Client: Which surface of the target, a bacterial DUF3850 domain-containing protein, does this nanobody cover?

Consultant: A face of strands, along with the end of a helix and nearby loops. All structures and outcomes here are model predictions, untested by experiment.

Client: Here are the sequences, each numbered sequentially rather than by an antibody scheme.

Target: MLHELKTWPKHFADVRAGIKTAELRLNDRNYQPGDVLVLREYDPEAAEYTGEVETRTITHVLEGEAWLQPGVVMLSMSGGERDASRT

Starting nanobody: QVQLVESGGGSVQAGGSLRLSCAASGSIFNIYMMGWFRQAPGKEREGVAALNVELGRAYYADSVKGRFTVSLDNAKNTVYLQMNSLKPEDTALYYCAAFERRGGTYRLYGRSSYWGQGTQVTVSA

The predicted pose of the binder on its target:
């Protein structure tokens, strides 16, 4: 399943750099491990998407934790299966 | 750098079929996901279909499920989008995209996605 997500420029840059590897989202989409996140950069000051896009694969869904707001999940995400650091 | 060249766009009547091609060349070793996006006039670019080239797994937008099929020819480094049962709402400029692997200490900065120039698909009522 493809899930398109609006992403603020700061967070988008951190995802693109490989620093930000998780998303917190309301689970209104029934996110599943193996699904694809399509992260679309959105500039709130211009009220428009910039056209920049990143993709990531969901590797884990954390839900039902007392310290998460109701209905919120943490989505762990990867930019590929063959990351050398995963050996 | 990765280069992407789309082809196969054109005009077709509603209910018709088209097959788009996206040939990838250059430094493609780090690409884990390839896909198709589209942008209709006055609308935002949206994802249509994607293929995780490491797992061979395809993903689709709800609006095209059952009508579109994405596939890969590894020998040619070419991704295809077979579009069947086309509707006027499918009219758009279709882009091929490729996404580099990200994670660990691998590629912490710089360009991580590559895009073709697009190929027009027009579906007449």
């Amino acid at each position: 399943m493809l899930h398109e997500l609006k992403t603020w420029p700061k967070h988008f840059a951190d995802v693109r750099a490989g620093i930000k590897t998780a998303e917190l989202r309301l689970n209104d989409r029934n996110y599943q491990p193996g699904d694809v996140l399509v992260l679309r950069e959105y500039d709130p000051e211009a009220a428009e998407y910039t056209g920049e896009v990143e993709t990531r694969t969901i590797t884990h869904v954390l839900e039902g934790e007392a310290w998460l707001q109701p209905g919120v999940v943490m989505l762990s995400m990867s930019g590929g299966e063959r990351d050398a650091s995963r050996t | 750098q990765v280069q992407l060249v789309e082809s196969g766009g054109g005009s077709v009547q509603a209910g018709g079929s088209l097959r788009l091609s996206c040939a990838a060349s250059g430094s493609i070793f780090n690409i884990y996901m390839m896909g198709w996006f589209r942008q209709a006039p006055g609308k935002e670019r949206e994802g249509v279909a994607a293929l995780n080239v490491e797992l061979g797994r395809a993903y689709y937008a709800d609006s095209v499920k059952g009508r579109f099929t994405v596939s890969l020819d590894n020998a040619k480094n070419t991704v295809y989008l077979q579009m069947n049962s086309l509707k006027p709402e499918d009219t758009a400029l279709y882009y091929c995209a490729a996404f580099e692997r990200r994670g660990g200490t691998y590629r912490l900065y710089g360009r991580s996605s590559y895009w073709g120039q697009g190929t027009q698909v027009t579906v007449s009522a």

Edits are to the binder, and each variant is compared with the parent, the best design so far. Tyr109 in CDR3 grazes target Ala17. What does Tyr109Met do to affinity?

Consultant: It is predicted to reduce it. No reliable pose emerges, and losing so faint a contact hardly explains that.

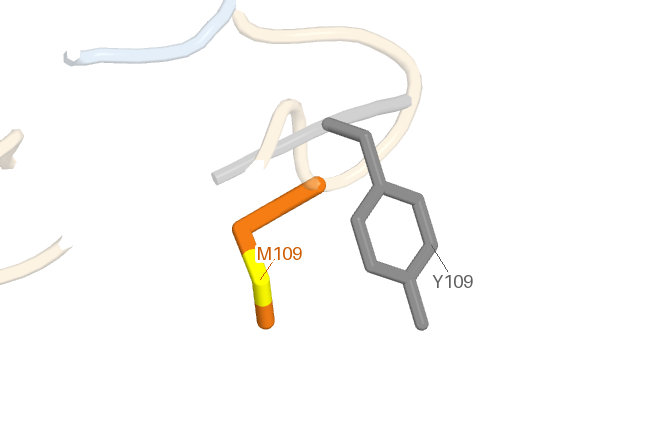
Tyr109Met overlaid on the parent's pose, old side chain gray and new orange, with no target residue (blue in these close-ups) near enough to draw. Only one of the repeated predictions is pictured each time, with dashes for its possible hydrogen bonds; a bond that most other predictions lack is treated as absent in the text.

Client: Arg102 in CDR3 lies against target Arg56 and hydrogen-bonds to the backbones of target Arg16 and Gly79. What is your verdict on Arg102Leu?

Consultant: Favourable; predicted binding goes up, and this becomes the parent. Leucine keeps the backbone bond to Gly79 and nestles against target Gly18, Arg56, Gly79 and Glu81, while binder Arg101 gains a bond to target Gly80. Removing a positive charge beside Arg56 probably helps.

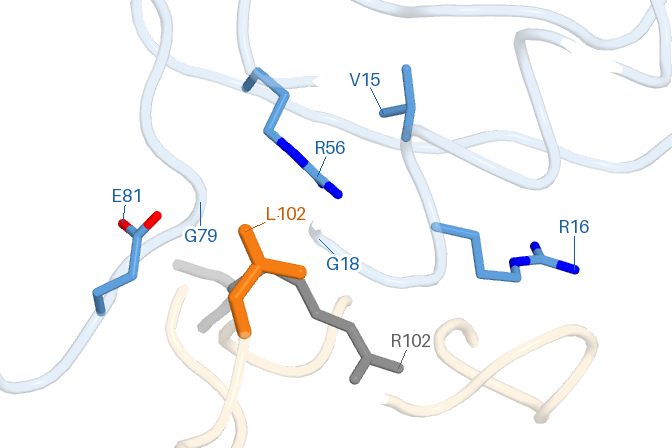
Arg102Leu with target Arg16, Gly18, Arg56, Gly79 and Glu81.

Client: Phe99 in CDR3 rests on target Val53 and Thr55. Would Phe99Thr compromise the binder's hold?

Consultant: Yes, severely, the predictions say, leaving no dependable pose. Threonine is probably too small to cover that stretch of strand.

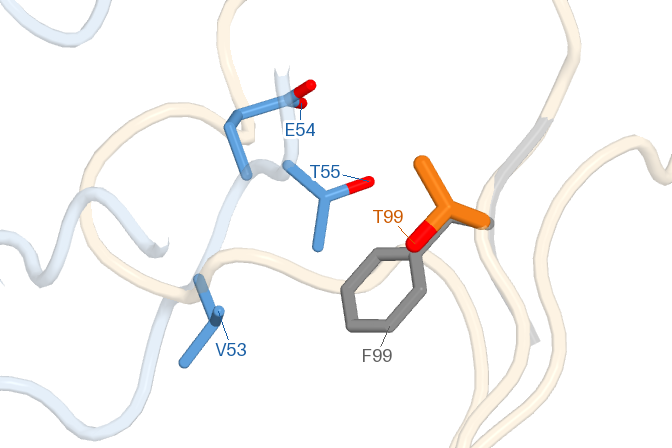
Phe99Thr overlaid on the parent's pose, with target Val53, Glu54 and Thr55.

Client: Tyr59 in CDR2 leans on target Leu2 and Val36. Is Tyr59Glu likely to hurt the interaction?

Consultant: No, it is expected to help, and it is carried forward. Glutamate hydrogen-bonds to the backbone of target Met1 and touches Met1, Asp35 and Val36. That bond at the target's amino terminus may outweigh having Asp35's negative charge nearby.

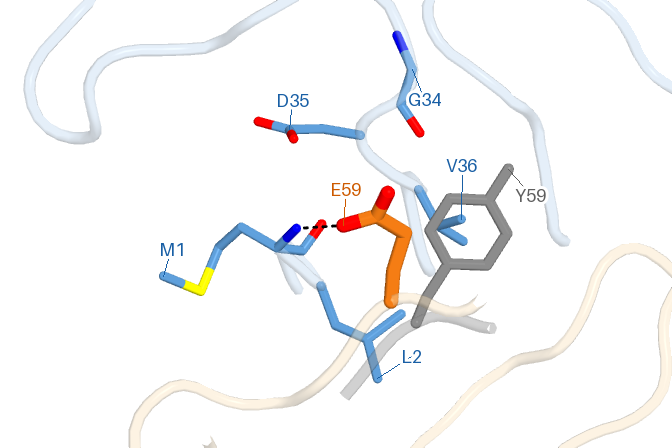
Tyr59Glu with target Met1, Leu2, Asp35 and Val36.

Client: Leu102 sits among target Gly18, Arg56, Gly79 and Glu81, while Thr105, also in CDR3, has no lasting contact. Good or bad for binding: Leu102Phe with Thr105Trp?

Consultant: Very bad, as modelled. Tryptophan reaches target Ala84, but phenylalanine trades Arg56 and Glu81 for Ala17, and binder Arg101 loses its bond to target Gly80. The ring may fit poorly, though either edit could be responsible.

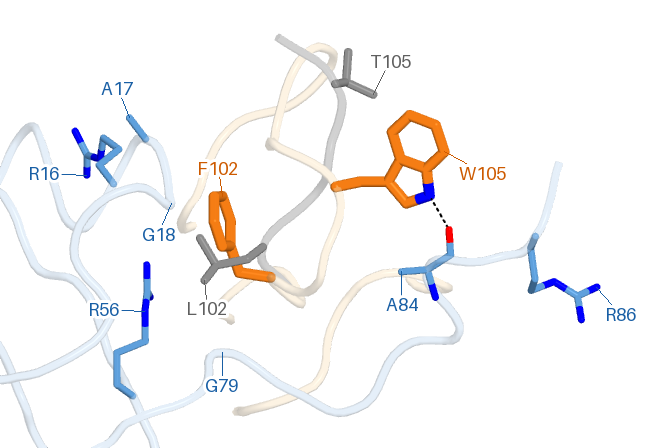
Leu102Phe and Thr105Trp with target Ala17, Gly18, Arg56, Gly79 and Ala84.

Client: Ser113 in CDR3 just brushes target Val53. Claim: the Ser113Phe variant and the parent bind about equally. True or false?

Consultant: False; the variant is predicted to bind far worse and finds no convincing pose. There may be little room for a ring here.

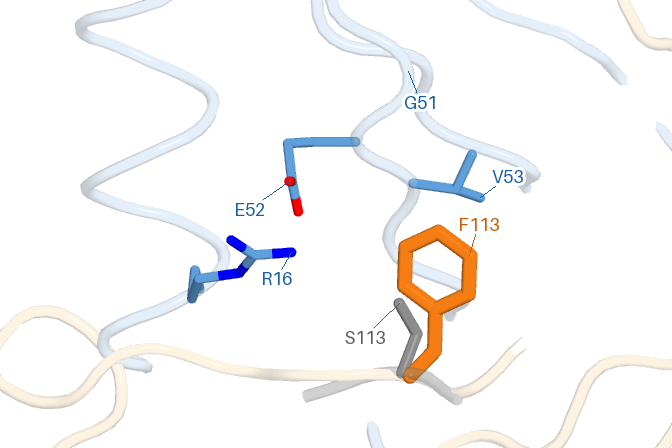
Ser113Phe overlaid on the parent's pose, with target Arg16, Gly51, Glu52 and Val53.

Client: Phe99 covers target Val53 and Thr55, and Tyr109 has no stable contact in this parent. What do Phe99Trp and Tyr109Phe together do to affinity?

Consultant: They sharply reduce predicted affinity. Tryptophan adds a bond to Val53's backbone and touches target Glu54, while Phe109 stays unengaged. However, binder Arg101 and Leu102 lose touch points at target Gly80 and Gly18, respectively. The larger ring may displace CDR3, but the edits cannot be separated.

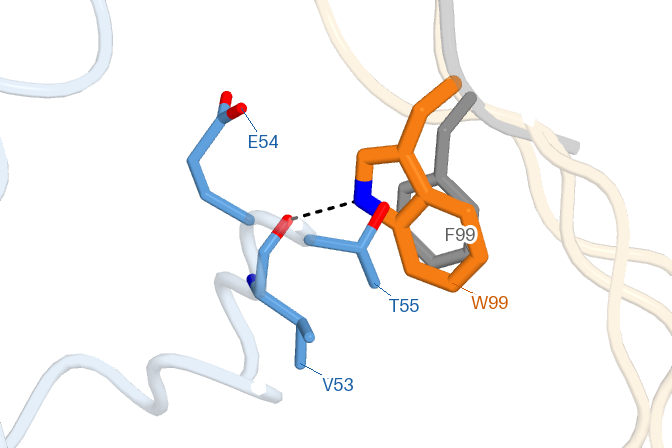
Phe99Trp with target Val53, Glu54 and Thr55.

Client: What is your verdict on Leu102Met with Ser113Val, changing the leucine beside target Gly18 and Gly79 and the serine skimming target Val53?

Consultant: Strongly unfavourable; computed binding drops and no trustworthy pose remains. Valine may crowd position 113, as phenylalanine might, but methionine could also contribute.

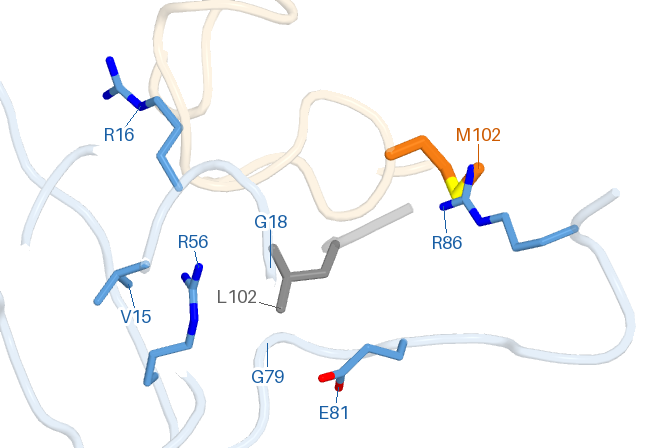
Leu102Met overlaid on the parent's pose, with target Gly18, Arg56, Gly79 and Glu81.

Client: Would Phe99Tyr, adding a hydroxyl to the ring over target Val53 and Thr55, compromise the hold?

Consultant: Yes, the predicted hold is far weaker, with no credible pose. The hydroxyl may lack room or a partner. Alongside the threonine and tryptophan variants, this suggests a site closely matched to phenylalanine.

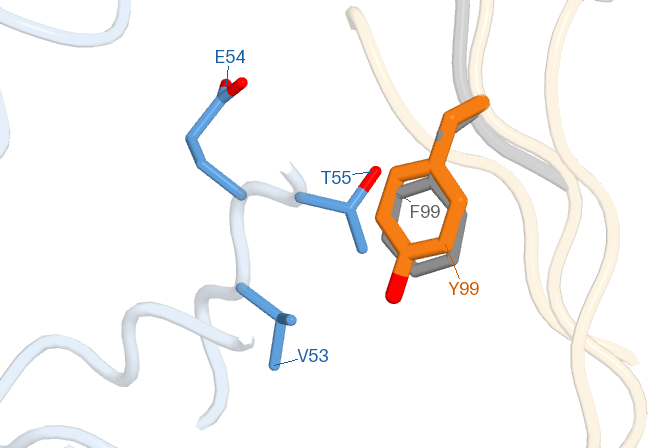
Phe99Tyr overlaid on the parent's pose, with target Val53, Glu54 and Thr55.

Client: Gly104 in CDR3 makes no regular contact, whereas Leu102 touches target Gly18, Arg56, Gly79 and Glu81. Is Leu102Phe with Gly104Glu likely to hurt?

Consultant: Yes, it is expected to hurt greatly. Glutamate finds no partner, phenylalanine again shifts toward target Ala17 and off Arg56 and Glu81, and binder Arg101 again loses its bond to target Gly80. The repetition implicates phenylalanine, although it never appears alone.

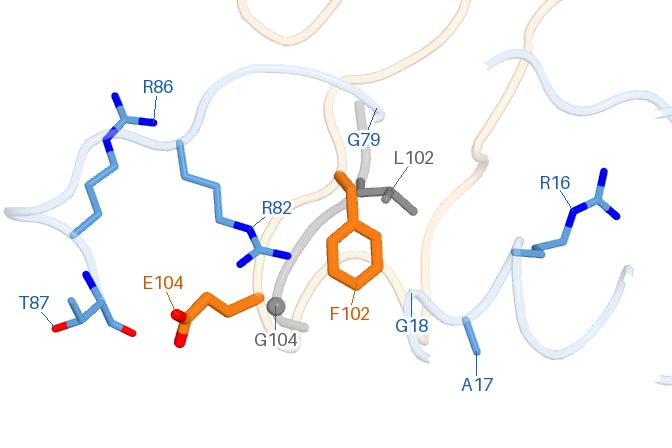
Leu102Phe and Gly104Glu with target Arg16, Ala17, Gly18 and Gly79.

Client: Tyr32 in CDR1 hydrogen-bonds to target Thr55 and lies over Gly79 and Gly80. Ala50 in CDR2 lightly touches target Leu2 and Val36. Good or bad: Tyr32Val with Ala50Gly?

Consultant: Very bad in the prediction, with no settled pose. Valine probably cannot replace the ring's reach, and glycine may loosen the binder's strand; their shares are unknown.

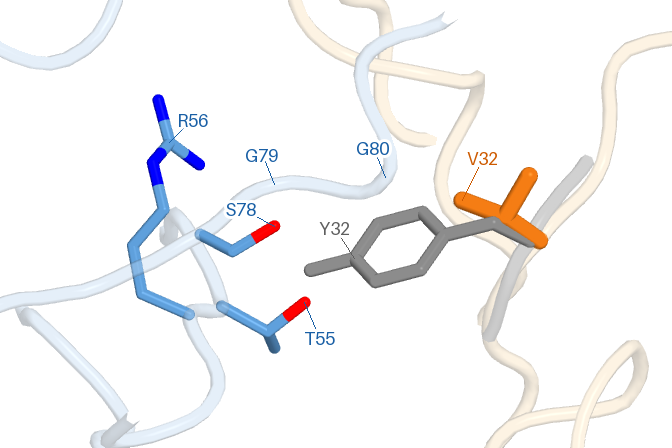
Tyr32Val overlaid on the parent's pose, with target Thr55, Arg56, Gly79 and Gly80.

Client: Take that same Tyr32, bonded to target Thr55, and the binder's Glu54 in CDR2, which has no persistent contact in this parent. Claim: the variant with Tyr32Trp and Glu54Asp binds about as well as the parent. True or false?

Consultant: False; it is predicted to bind better and becomes the parent. Tryptophan gives up the Thr55 bonds but spreads across target Arg56, Thr57, Gly79 and Gly80, hydrogen-bonding to Gly79's backbone. Binder Ala50 also settles onto target Val36, while Asp54 stays unengaged. A broad ring plausibly suits the exposed backbone of glycines, though neither edit is isolated.

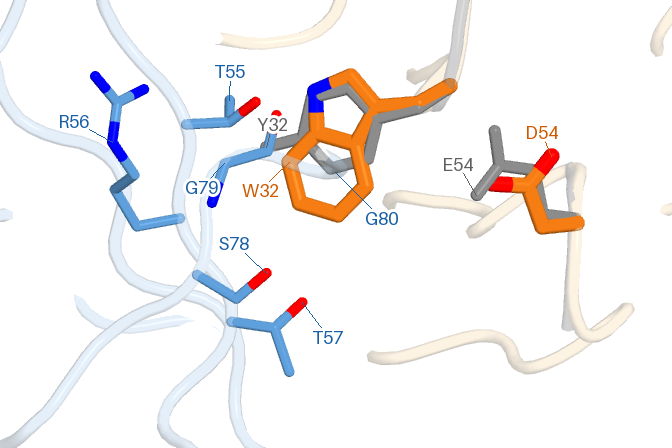
Tyr32Trp and Glu54Asp with target Thr55, Arg56, Thr57, Gly79 and Gly80.

Client: Asn30 in CDR1 only grazes target Arg82. What does Asn30His do to affinity?

Consultant: It leaves predicted affinity about the same, so the parent stays. Histidine makes no lasting contact, and this peripheral position probably contributes little.

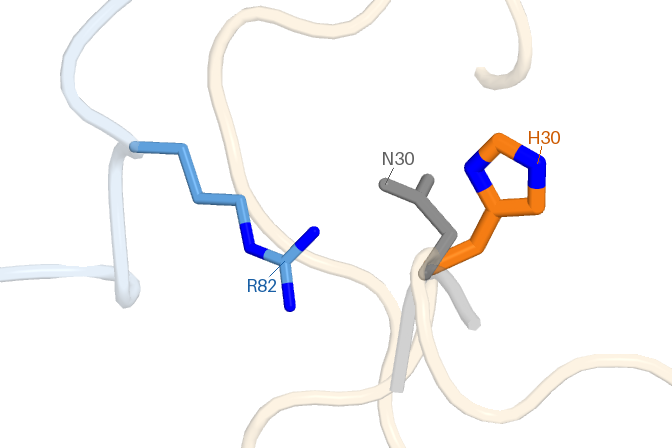
Asn30His with target Arg82.

Client: Its neighbour Phe29 also skims target Arg82. What is your verdict on Phe29Ser?

Consultant: Neutral; modelled binding is essentially flat, and the edit is not kept. Serine still brushes Arg82, though binder Ala50 slips off target Val36. The ring seems unimportant to the interface.

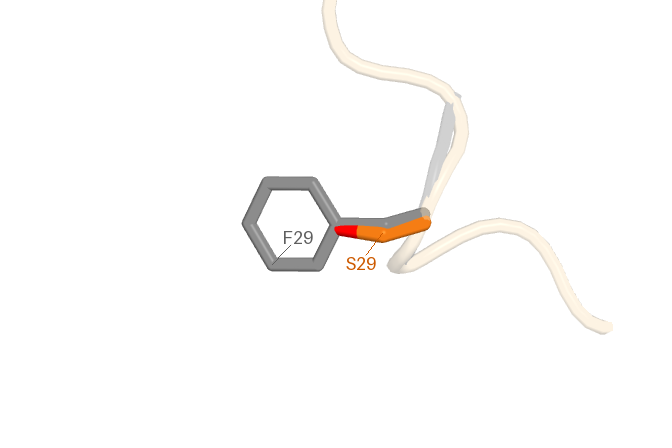
Phe29Ser, with no target residue close enough to draw.

Client: Would Ser113Pro, replacing the serine at the edge of target Val53, compromise the hold?

Consultant: Yes, it is expected to weaken it greatly. Proline faintly touches target Arg16 and Val53, but binder Arg101, Arg107 and Ser112 lose hydrogen bonds to target Gly80, Arg16 and Glu54, respectively. With phenylalanine also faring poorly, serine may be what lets CDR3 keep its shape.

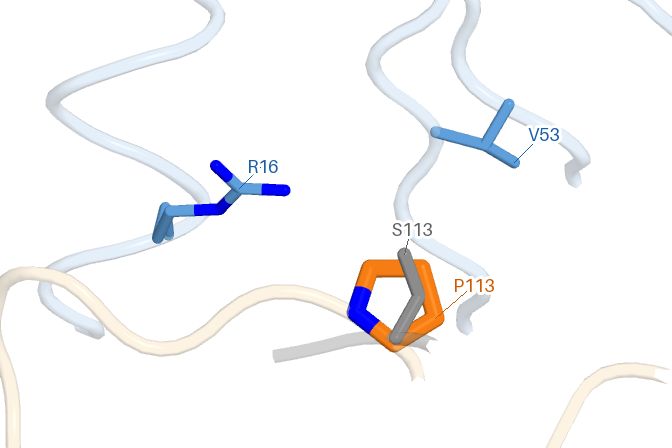
Ser113Pro with target Arg16 and Val53.

Client: Arg101 in CDR3 bonds to the backbone of target Gly80 and lies against Gly80 and the similarly charged Arg82. Is Arg101His likely to hurt?

Consultant: Yes, badly, according to the prediction. Histidine keeps those contacts and eases the charge conflict, yet the pose shifts. Binder Trp32, Ala50 and Arg57 come off target Thr57, Val36 and Gly34, respectively. Perhaps the shorter side chain keeps its bond only by moving the whole binder.

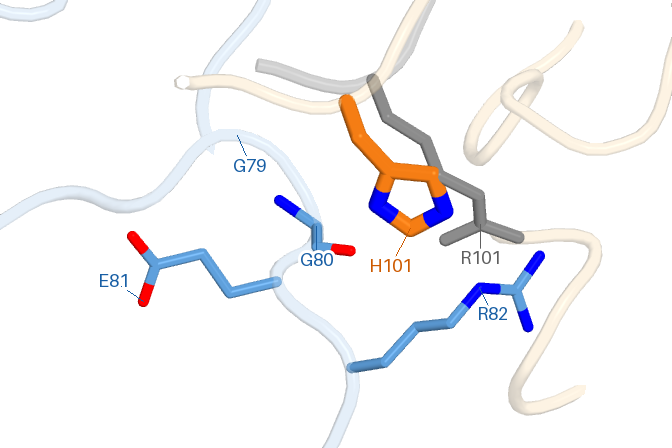
Arg101His with target Gly79, Gly80, Glu81 and Arg82.

Client: Which design is best overall?

Consultant: The one carrying Tyr32Trp, Glu54Asp, Tyr59Glu and Arg102Leu. It is predicted to bind far better than the start, with moderate confidence in its interface.

Its sequence is: QVQLVESGGGSVQAGGSLRLSCAASGSIFNIWMMGWFRQAPGKEREGVAALNVDLGRAEYADSVKGRFTVSLDNAKNTVYLQMNSLKPEDTALYYCAAFERLGGTYRLYGRSSYWGQGTQVTVSA

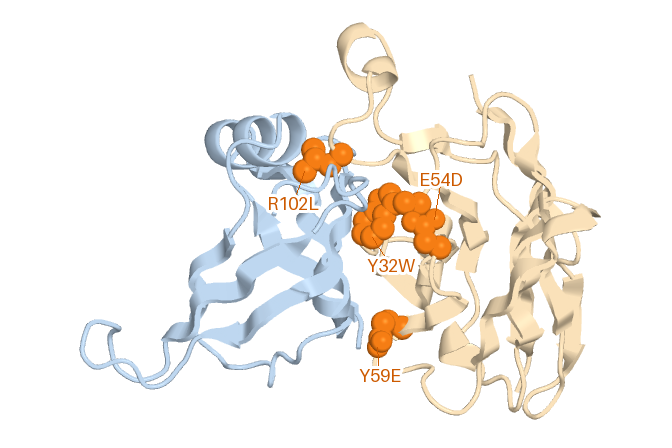
The whole final complex, target pale blue and binder pale orange, with side chains that differ from the start as orange spheres.

Client: So what does this target want from a binder?

Consultant: The predictions favor phenylalanine at binder position 99 over target Val53 and Thr55. Around the target's Gly79 and Gly80 loop, they favor a broad aromatic at 32, a long arginine at 101 and an uncharged leucine at 102. Glutamate at 59 suits the target's amino terminus.

Unedited binder residues supply much of the remaining modelled interface. Met33 covers target Val36, Phe37 and Trp115 cover target Val53, Glu44 pairs with target Arg40, and Arg107 and Ser112 engage target Arg16 and Glu54.

The predictions argue against replacing Phe99, Arg101, Tyr109 or Ser113 with the residues tried, and probably against a ring at 102 or a small residue at 32. Positions 29 and 30 look tolerant. Extra local contacts seem worth little when the rest of CDR3 loses its bonds to the target.